# A strand and a helix against HypG

The starting design was a 91-residue minibinder that laid its first strand and first helix against hydrogenase 2 accessory protein HypG, a bacterial protein. All the structures here were predicted, and every verdict on binding was computed from their interfaces rather than measured.

Target sequence: MCLGIPGKVVELNTKEQWAVIDCLGVRTKVYTPLVMEQIALGDFLMAHAGYAIGKIDVDEAKETLKLLEEISRNDCLF

Starting binder: GHSYLPFLIIKMKSGSYKKNRDKLINLIELHARFMKRQEPNGRLVLEFWKGDELLKTVIVDTPEEAADAIDEFVDKLPDGEYIEISLMIVA

Backbone model:
């Protein structure tokens, strides 16, 4: 399953263009050259296929994660 | 689609889509808004699958239209079906 899930930046390496994002307790390394905005710790990134696609607003990210968590409790996602 | 473009896939039984209707609509709309911010000139494409059978393709231009397409599809969903919904943006 491809992940369209926002993750919070917990580690950042701007020189090597990667970040570690935390999504519902799972940490994943993503490459960031496609994100034209500056990235900071605590930002939320939307990732796909190992790449961060863009920053997502904090309130939208939290609402998305809440919806995904609630749906997952009902056995709805892989 | 290019590998860096946003892509969302959801697979559930029909009963789960009906139970989670409002949450699913909101989730689709949120992802569609993100996709349109990344590709403002892109079109949103929804596909509905039962196994290997493509049941429907819906091409729309706004997140609200994508949400409406999901709402309409859930209304018509027969019981007991295992359905895949995919959402993507195509430039």

The binder's helix ran along a target helix, setting Asn20, Lys23, Asn26 and Leu27 against a nonpolar stretch formed by HypG's Leu67, Leu68 and Ile71. Farther along the binder, Arg33 and Arg37 formed salt bridges with target Glu60, His31 hydrogen-bonded to the backbone of target Gly4, and Phe34 rested on target Met46, Ile53 and Gly54. The binder's strand made scattered contacts, from Ser3 at target His48 to Lys11 at target Phe78.

## The strand's tip and the helix face

Taken alone, the Y4F mutant was predicted to bind about as tightly as the start, which remained the running best. Both rings leaned on target Leu34, suggesting that the tyrosine hydroxyl added little there.

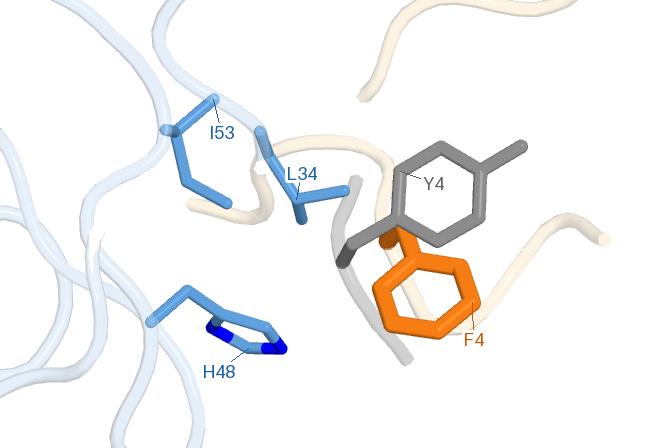
Y4F near target Leu34, His48 and Ile53, with the old side chain gray, the new one orange and the target's residues blue. Here and below, any dashes link polar atoms that lie close in one sampled model; the discussion ignores those that don't recur across predictions.

Under K23H+R37D+Y82R, predicted affinity went down sharply. In the binder, Lys23 had lain across target Leu67, Glu70 and Ile71, Arg37 had paired with target Glu60, and Tyr82 had touched target Phe78. The mutant could not be placed reliably. An aspartate facing Glu60 might be repelled, but no single change could be blamed.

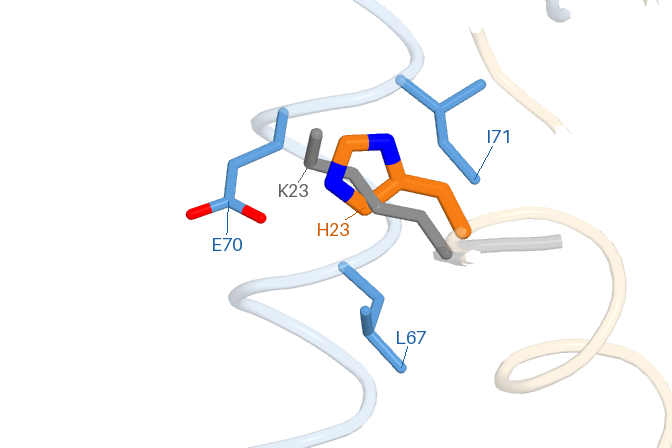
K23H laid onto the earlier design's pose, with target Leu67, Glu70 and Ile71.

Given F34D, modelled binding dropped steeply, and no dependable pose emerged. The binder's phenylalanine had covered target Met46, Ile53 and Gly54, a greasy patch where a short, charged side chain would probably shed water and get little in return.

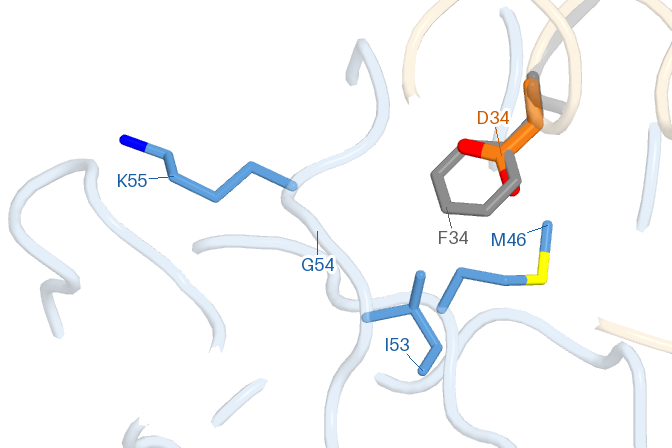
F34D laid onto the earlier pose, with target Met46, Ile53, Gly54 and Lys55.

The F7R+K23Q+F34E mutant was expected to bind far less tightly than the running best. It replaced the binder's ring at target Cys2, its lysine on the target helix and its ring on the Met46 patch, leaving the placement uncertain. Judging by F34D, the acid at position 34 might have been enough to cause this.

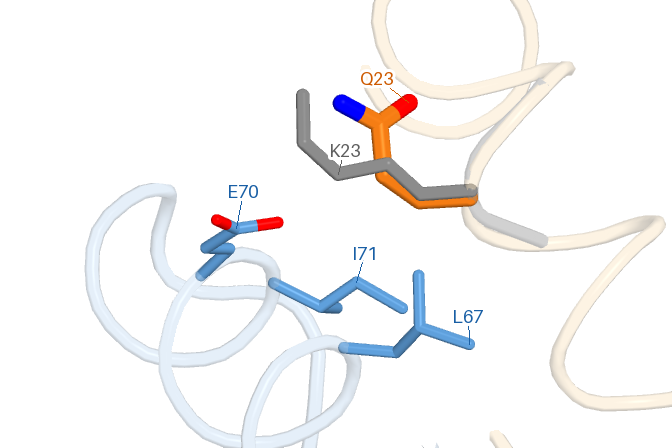
K23Q overlaid on the earlier pose, beside target Leu67, Glu70 and Ile71.

## Along the binder's first strand

Under S3W, computed affinity went up greatly, and this mutant became the running best. The binder's Ser3 had made a backbone hydrogen bond to target His48, whereas tryptophan found no lasting partner. Elsewhere, binder Ile9 and Leu27 picked up target Leu3 and Leu67 respectively, while binder Pro6 left target Ile53. The local contacts did not explain the gain, which may have come from how the binder settled overall.

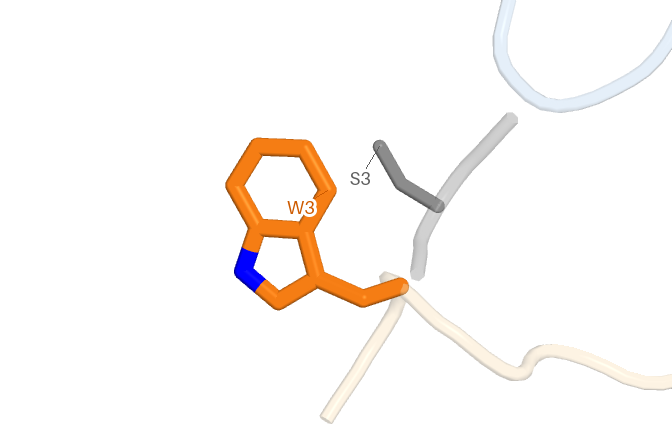
S3W, with no target residue close enough to be drawn.

With L8S added to the Trp3 design, predicted binding dropped. The binder's Leu8 had nestled against target Phe78, but serine held no steady contact, and binder Ile9 lost target Leu3. New contacts, including a hydrogen bond from binder Ser16 to target Asp75, apparently did not repay the lost nonpolar packing.

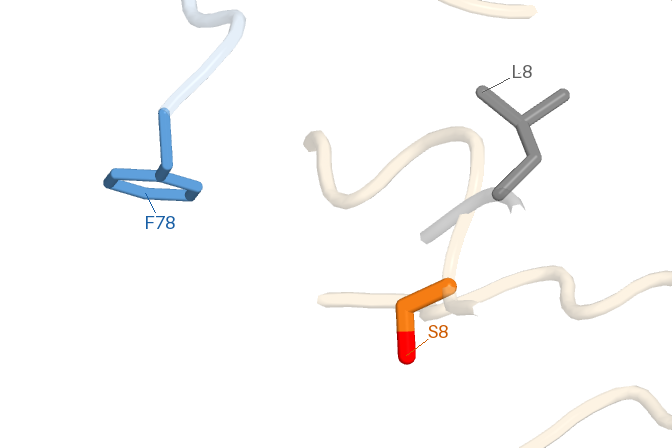
L8S beside target Phe78.

The L5H+F7E+N20E mutant was predicted to bind far more weakly than the running best. Binder Leu5 and Phe7 had both pressed on target His48, Phe7 had also paired its backbone with target Gly4, and binder Asn20 had met target Ile71. With three changes and no trustworthy pose, the cause stayed unresolved.

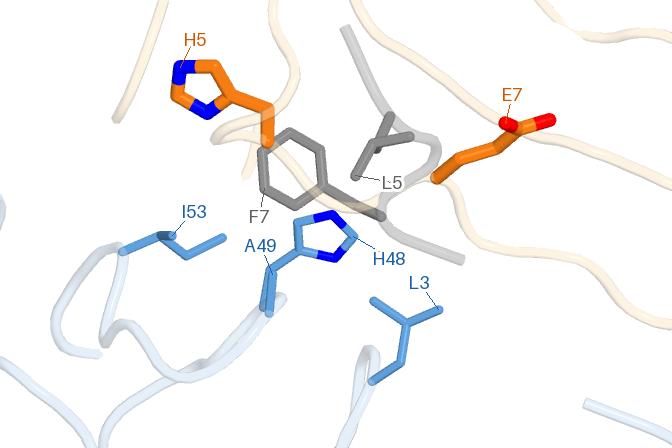
F7E and L5H among target Leu3, His48, Ala49 and Ile53.

Under K11V, modelled affinity went down a long way. Valine kept the binder's backbone hydrogen bond with target Leu77 but lost lysine's packing against that residue, and binder Ile9 again let go of target Leu3. Lysine's long, flexible stem may have offered a reach that valine lacked, though the contacts changed little for so large a fall.

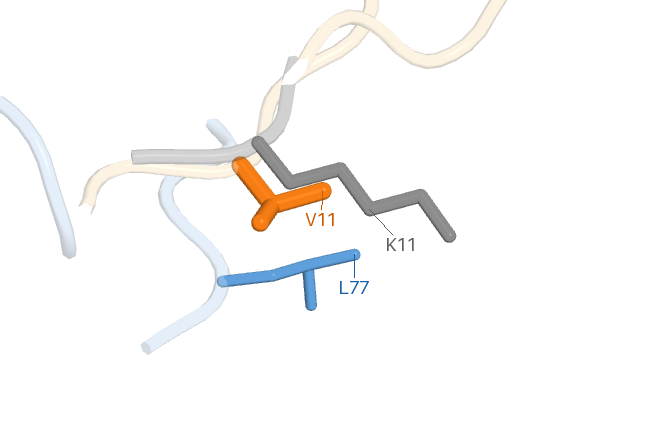
K11V beside target Leu77.

Given F7I, computed binding dropped, so S3W remained the only change carried forward. The backbone bond with target Gly4 survived, while the side chain traded target His48 for Met46 and Ile53. Both residues are nonpolar, so the ring's shape or size probably mattered.

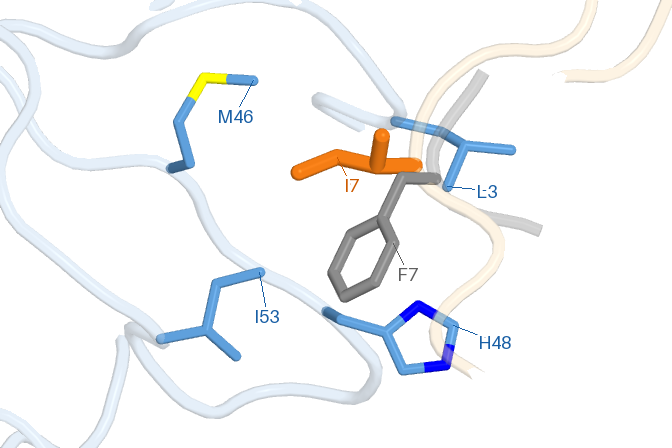
F7I with target Leu3, Met46, His48 and Ile53.

## The target helix and the Met46 patch

The N26R mutant was expected to bind more tightly than the running best, and took its place. The binder's Asn26 had touched only target Leu67. Arginine kept that contact and reached target Glu63 to form a salt bridge, while binder Lys23 gained another with target Glu70. A long carbon stem with a positive tip seemed well matched to a surface where leucine sat beside glutamate.

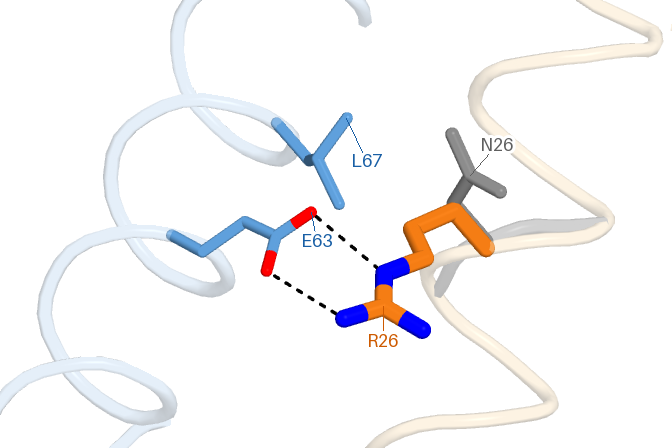
N26R with target Glu63 and Leu67.

Under L24I, predicted affinity held steady, and the running best stayed S3W+N26R. Either isomer sat against target Ile71, as might be expected of so conservative a swap. On the binder's strand, Pro6 regained target Ile53 while Phe7 lost its backbone bond with target Gly4.

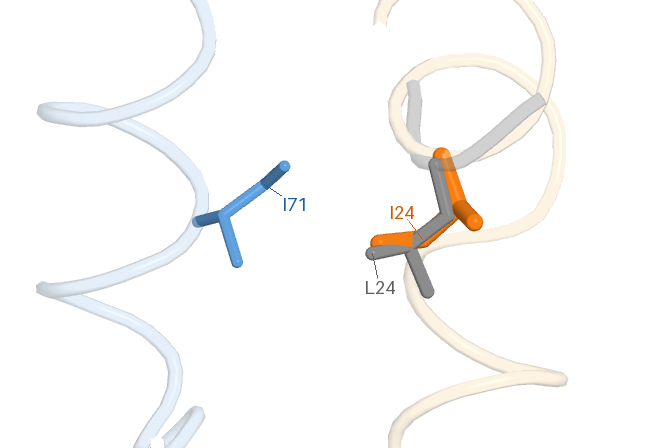
L24I beside target Ile71.

With L8Y+K11F+F34L, modelled binding dropped and the pose shifted. The binder's Leu34 still covered the Met46 patch and added target Ile56. Its Tyr8 only grazed the target's first residues, much as Leu8 had grazed target Gly4 in the running best, and its Phe11 lost the contact lysine had made with target Phe78. The backbone bond to target Gly4 also went. The trouble may have lain in the strand, but the changes were not tested separately.

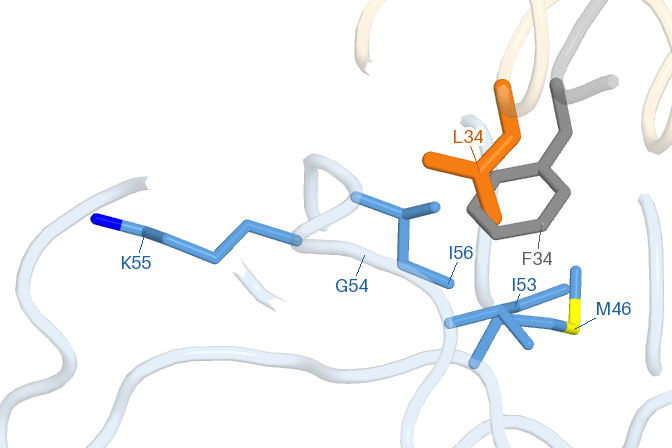
F34L with target Met46, Ile53, Gly54, Lys55 and Ile56.

The L5Y+R33Q+F34H mutant was predicted to bind far less tightly than the running best. Binder positions 5 and 33 made only glancing contacts before and after. The clearest local difference was at binder position 34, where histidine merely brushed target Met46, Lys55 and Ile56. A polar ring plausibly suited this patch poorly, although the other changes and a lost backbone bond with target Gly4 could have contributed.

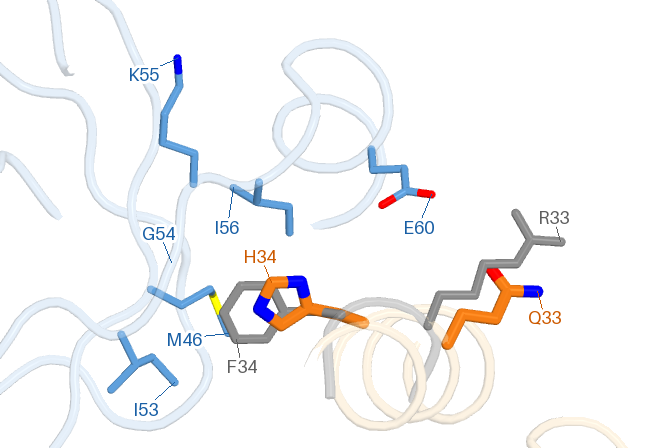
F34H and R33Q with target Met46, Ile53, Gly54, Lys55, Ile56 and Glu60.

Under R26F, computed affinity went down heavily, and the binder had no convincing placement. Arginine had lain on target Leu67 while pairing with target Glu63. Phenylalanine could not supply that salt bridge, and its rigid bulk may have fitted badly beside the acid.

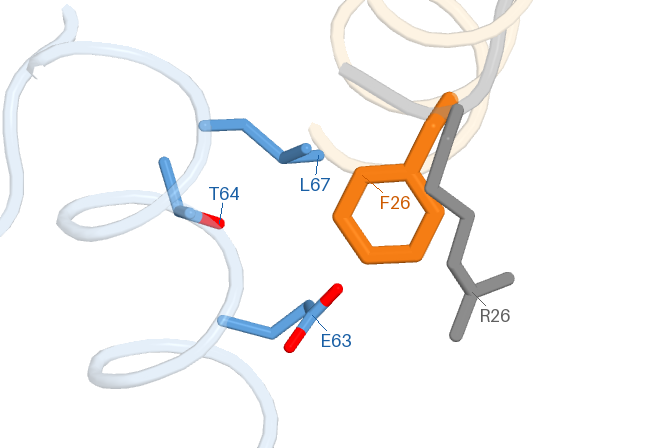
R26F with target Glu63, Thr64 and Leu67.

## Around the target's His48

Given L5I, predicted binding stayed level, and the change was not kept. Isoleucine sat more snugly on target His48 than leucine had, and binder Phe7 gained packing on target Gly4. The closer contact brought no evident benefit.

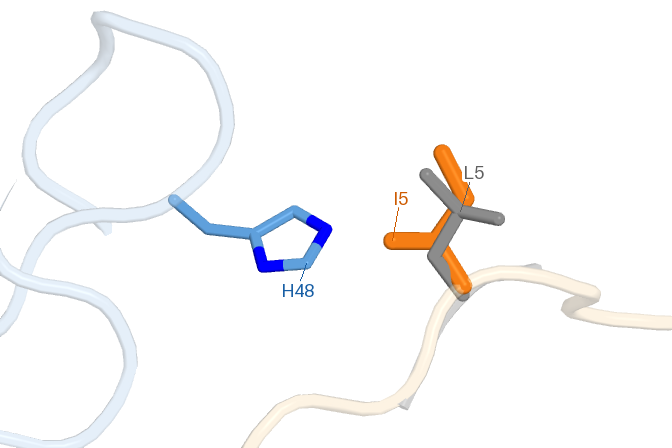
L5I beside target His48.

Taken alone, the H2S mutant was expected to bind about as tightly as the running best, which stood. The binder's His2, in a loop ahead of the strand, had only skimmed target His48 and Ile53. Serine made no persistent contact, but there was probably little to lose.

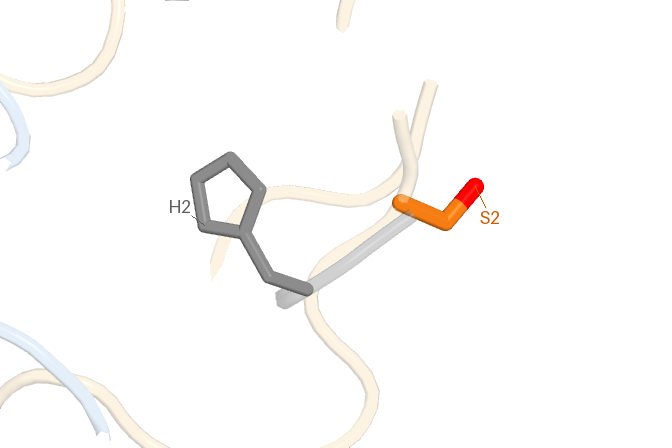
H2S, with the old binder laid onto the new pose and no target residue close enough to be drawn.

## The target's tail and neighboring helix

Under I10L+S14K+L24I, modelled affinity went up, and all three changes entered the running best. The changed side chains offered no clear explanation: contact loosened between binder position 10 and target Leu77, and between binder position 24 and target Ile71, while position 14 had no steady partner either way. Nearby, however, binder Lys11 gained a backbone hydrogen bond with target Leu77, and binder Lys19 and Asn20 met target Asn74. The target's tail may have been seated better. L24I had been neutral alone, which pointed to the other changes or the combination.

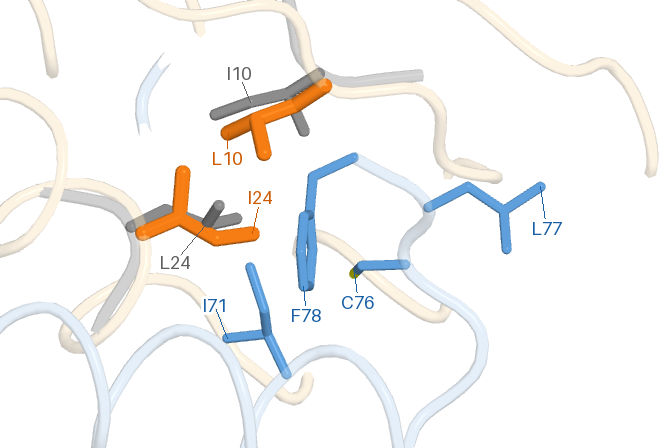
I10L and L24I with target Ile71, Cys76, Leu77 and Phe78.

With I9E+R26E+Q38E, computed binding dropped sharply. Binder position 9 still touched target Leu3. The binder's Glu26, though, faced target Glu63 with a like charge in place of a salt bridge, and its Glu38 lay near target Glu37, where glutamine had rested on target Ile53. Binder Lys23 also lost its bridge to target Glu70. Repulsion was a likely cause, though each change's share was unknown.

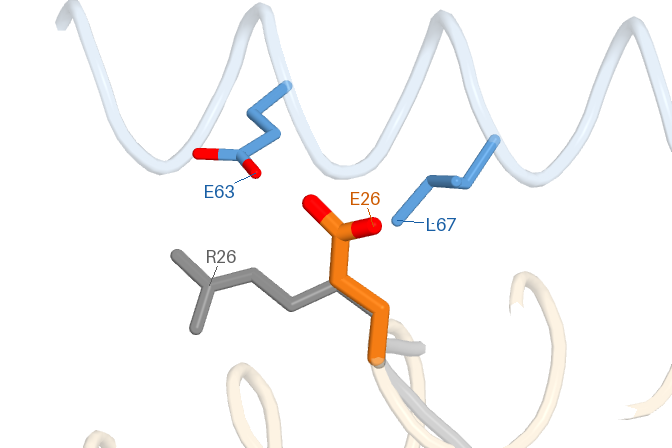
R26E with target Glu63 and Leu67.

The R26G mutant was predicted to bind far less tightly than the running best. Glycine lost target Glu63 and scarcely reached target Leu67. The binder's Asn20 and Leu27 also lost target Ile71 and Thr64 respectively, while its strand gained contacts at target Cys2 and Leu3. Besides removing the salt bridge, glycine may have made the binder's helix less stable.

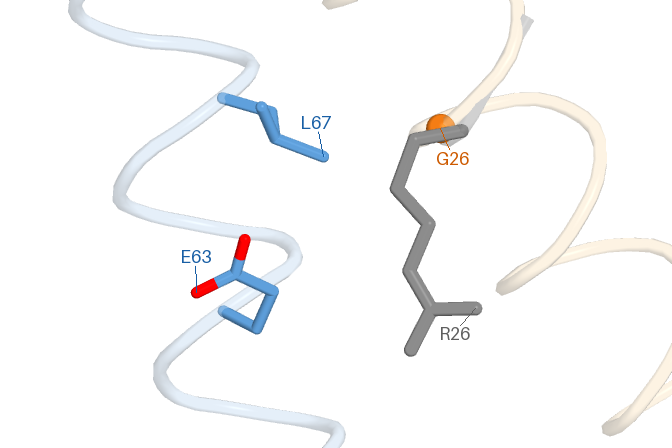
R26G with target Glu63 and Leu67.

## The interface as a whole

The best design overall carried S3W+I10L+S14K+L24I+N26R. It was predicted to bind far better than the start, with a confidently modelled interface.

Final binder: GHWYLPFLILKMKKGSYKKNRDKIIRLIELHARFMKRQEPNGRLVLEFWKGDELLKTVIVDTPEEAADAIDEFVDKLPDGEYIEISLMIVA

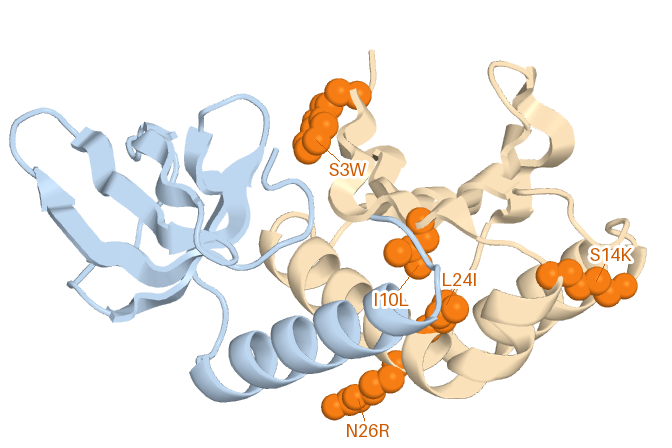
The whole final complex, with the target pale blue, the binder pale orange and the side chains that differ from the start as orange spheres.

The predictions favored a binder helix that matched HypG's mix of nonpolar and acidic residues. Arginine at binder position 26 had the clearest support, lying on target Leu67 while pairing with Glu63. The binder's Lys23, Arg33 and Arg37 made further salt bridges, though none was changed alone. At binder position 34, the favored residue was a large nonpolar one, phenylalanine, covering target Met46, Ile53, Gly54 and Ile56.

Along the binder's strand, the predictions favored phenylalanine at 7, leucine at 8 and lysine at 11, with backbone hydrogen bonds to target Gly4 and Leu77. They also preferred tryptophan to serine at 3, for unclear reasons, and tolerated mild swaps at 2, 4, 5 and 24. They argued against trimming the side chains at binder positions 7, 8 and 11, putting glycine or phenylalanine at 26, placing a charged or probably any polar residue on the Met46 patch, and pointing acids at the target's glutamates.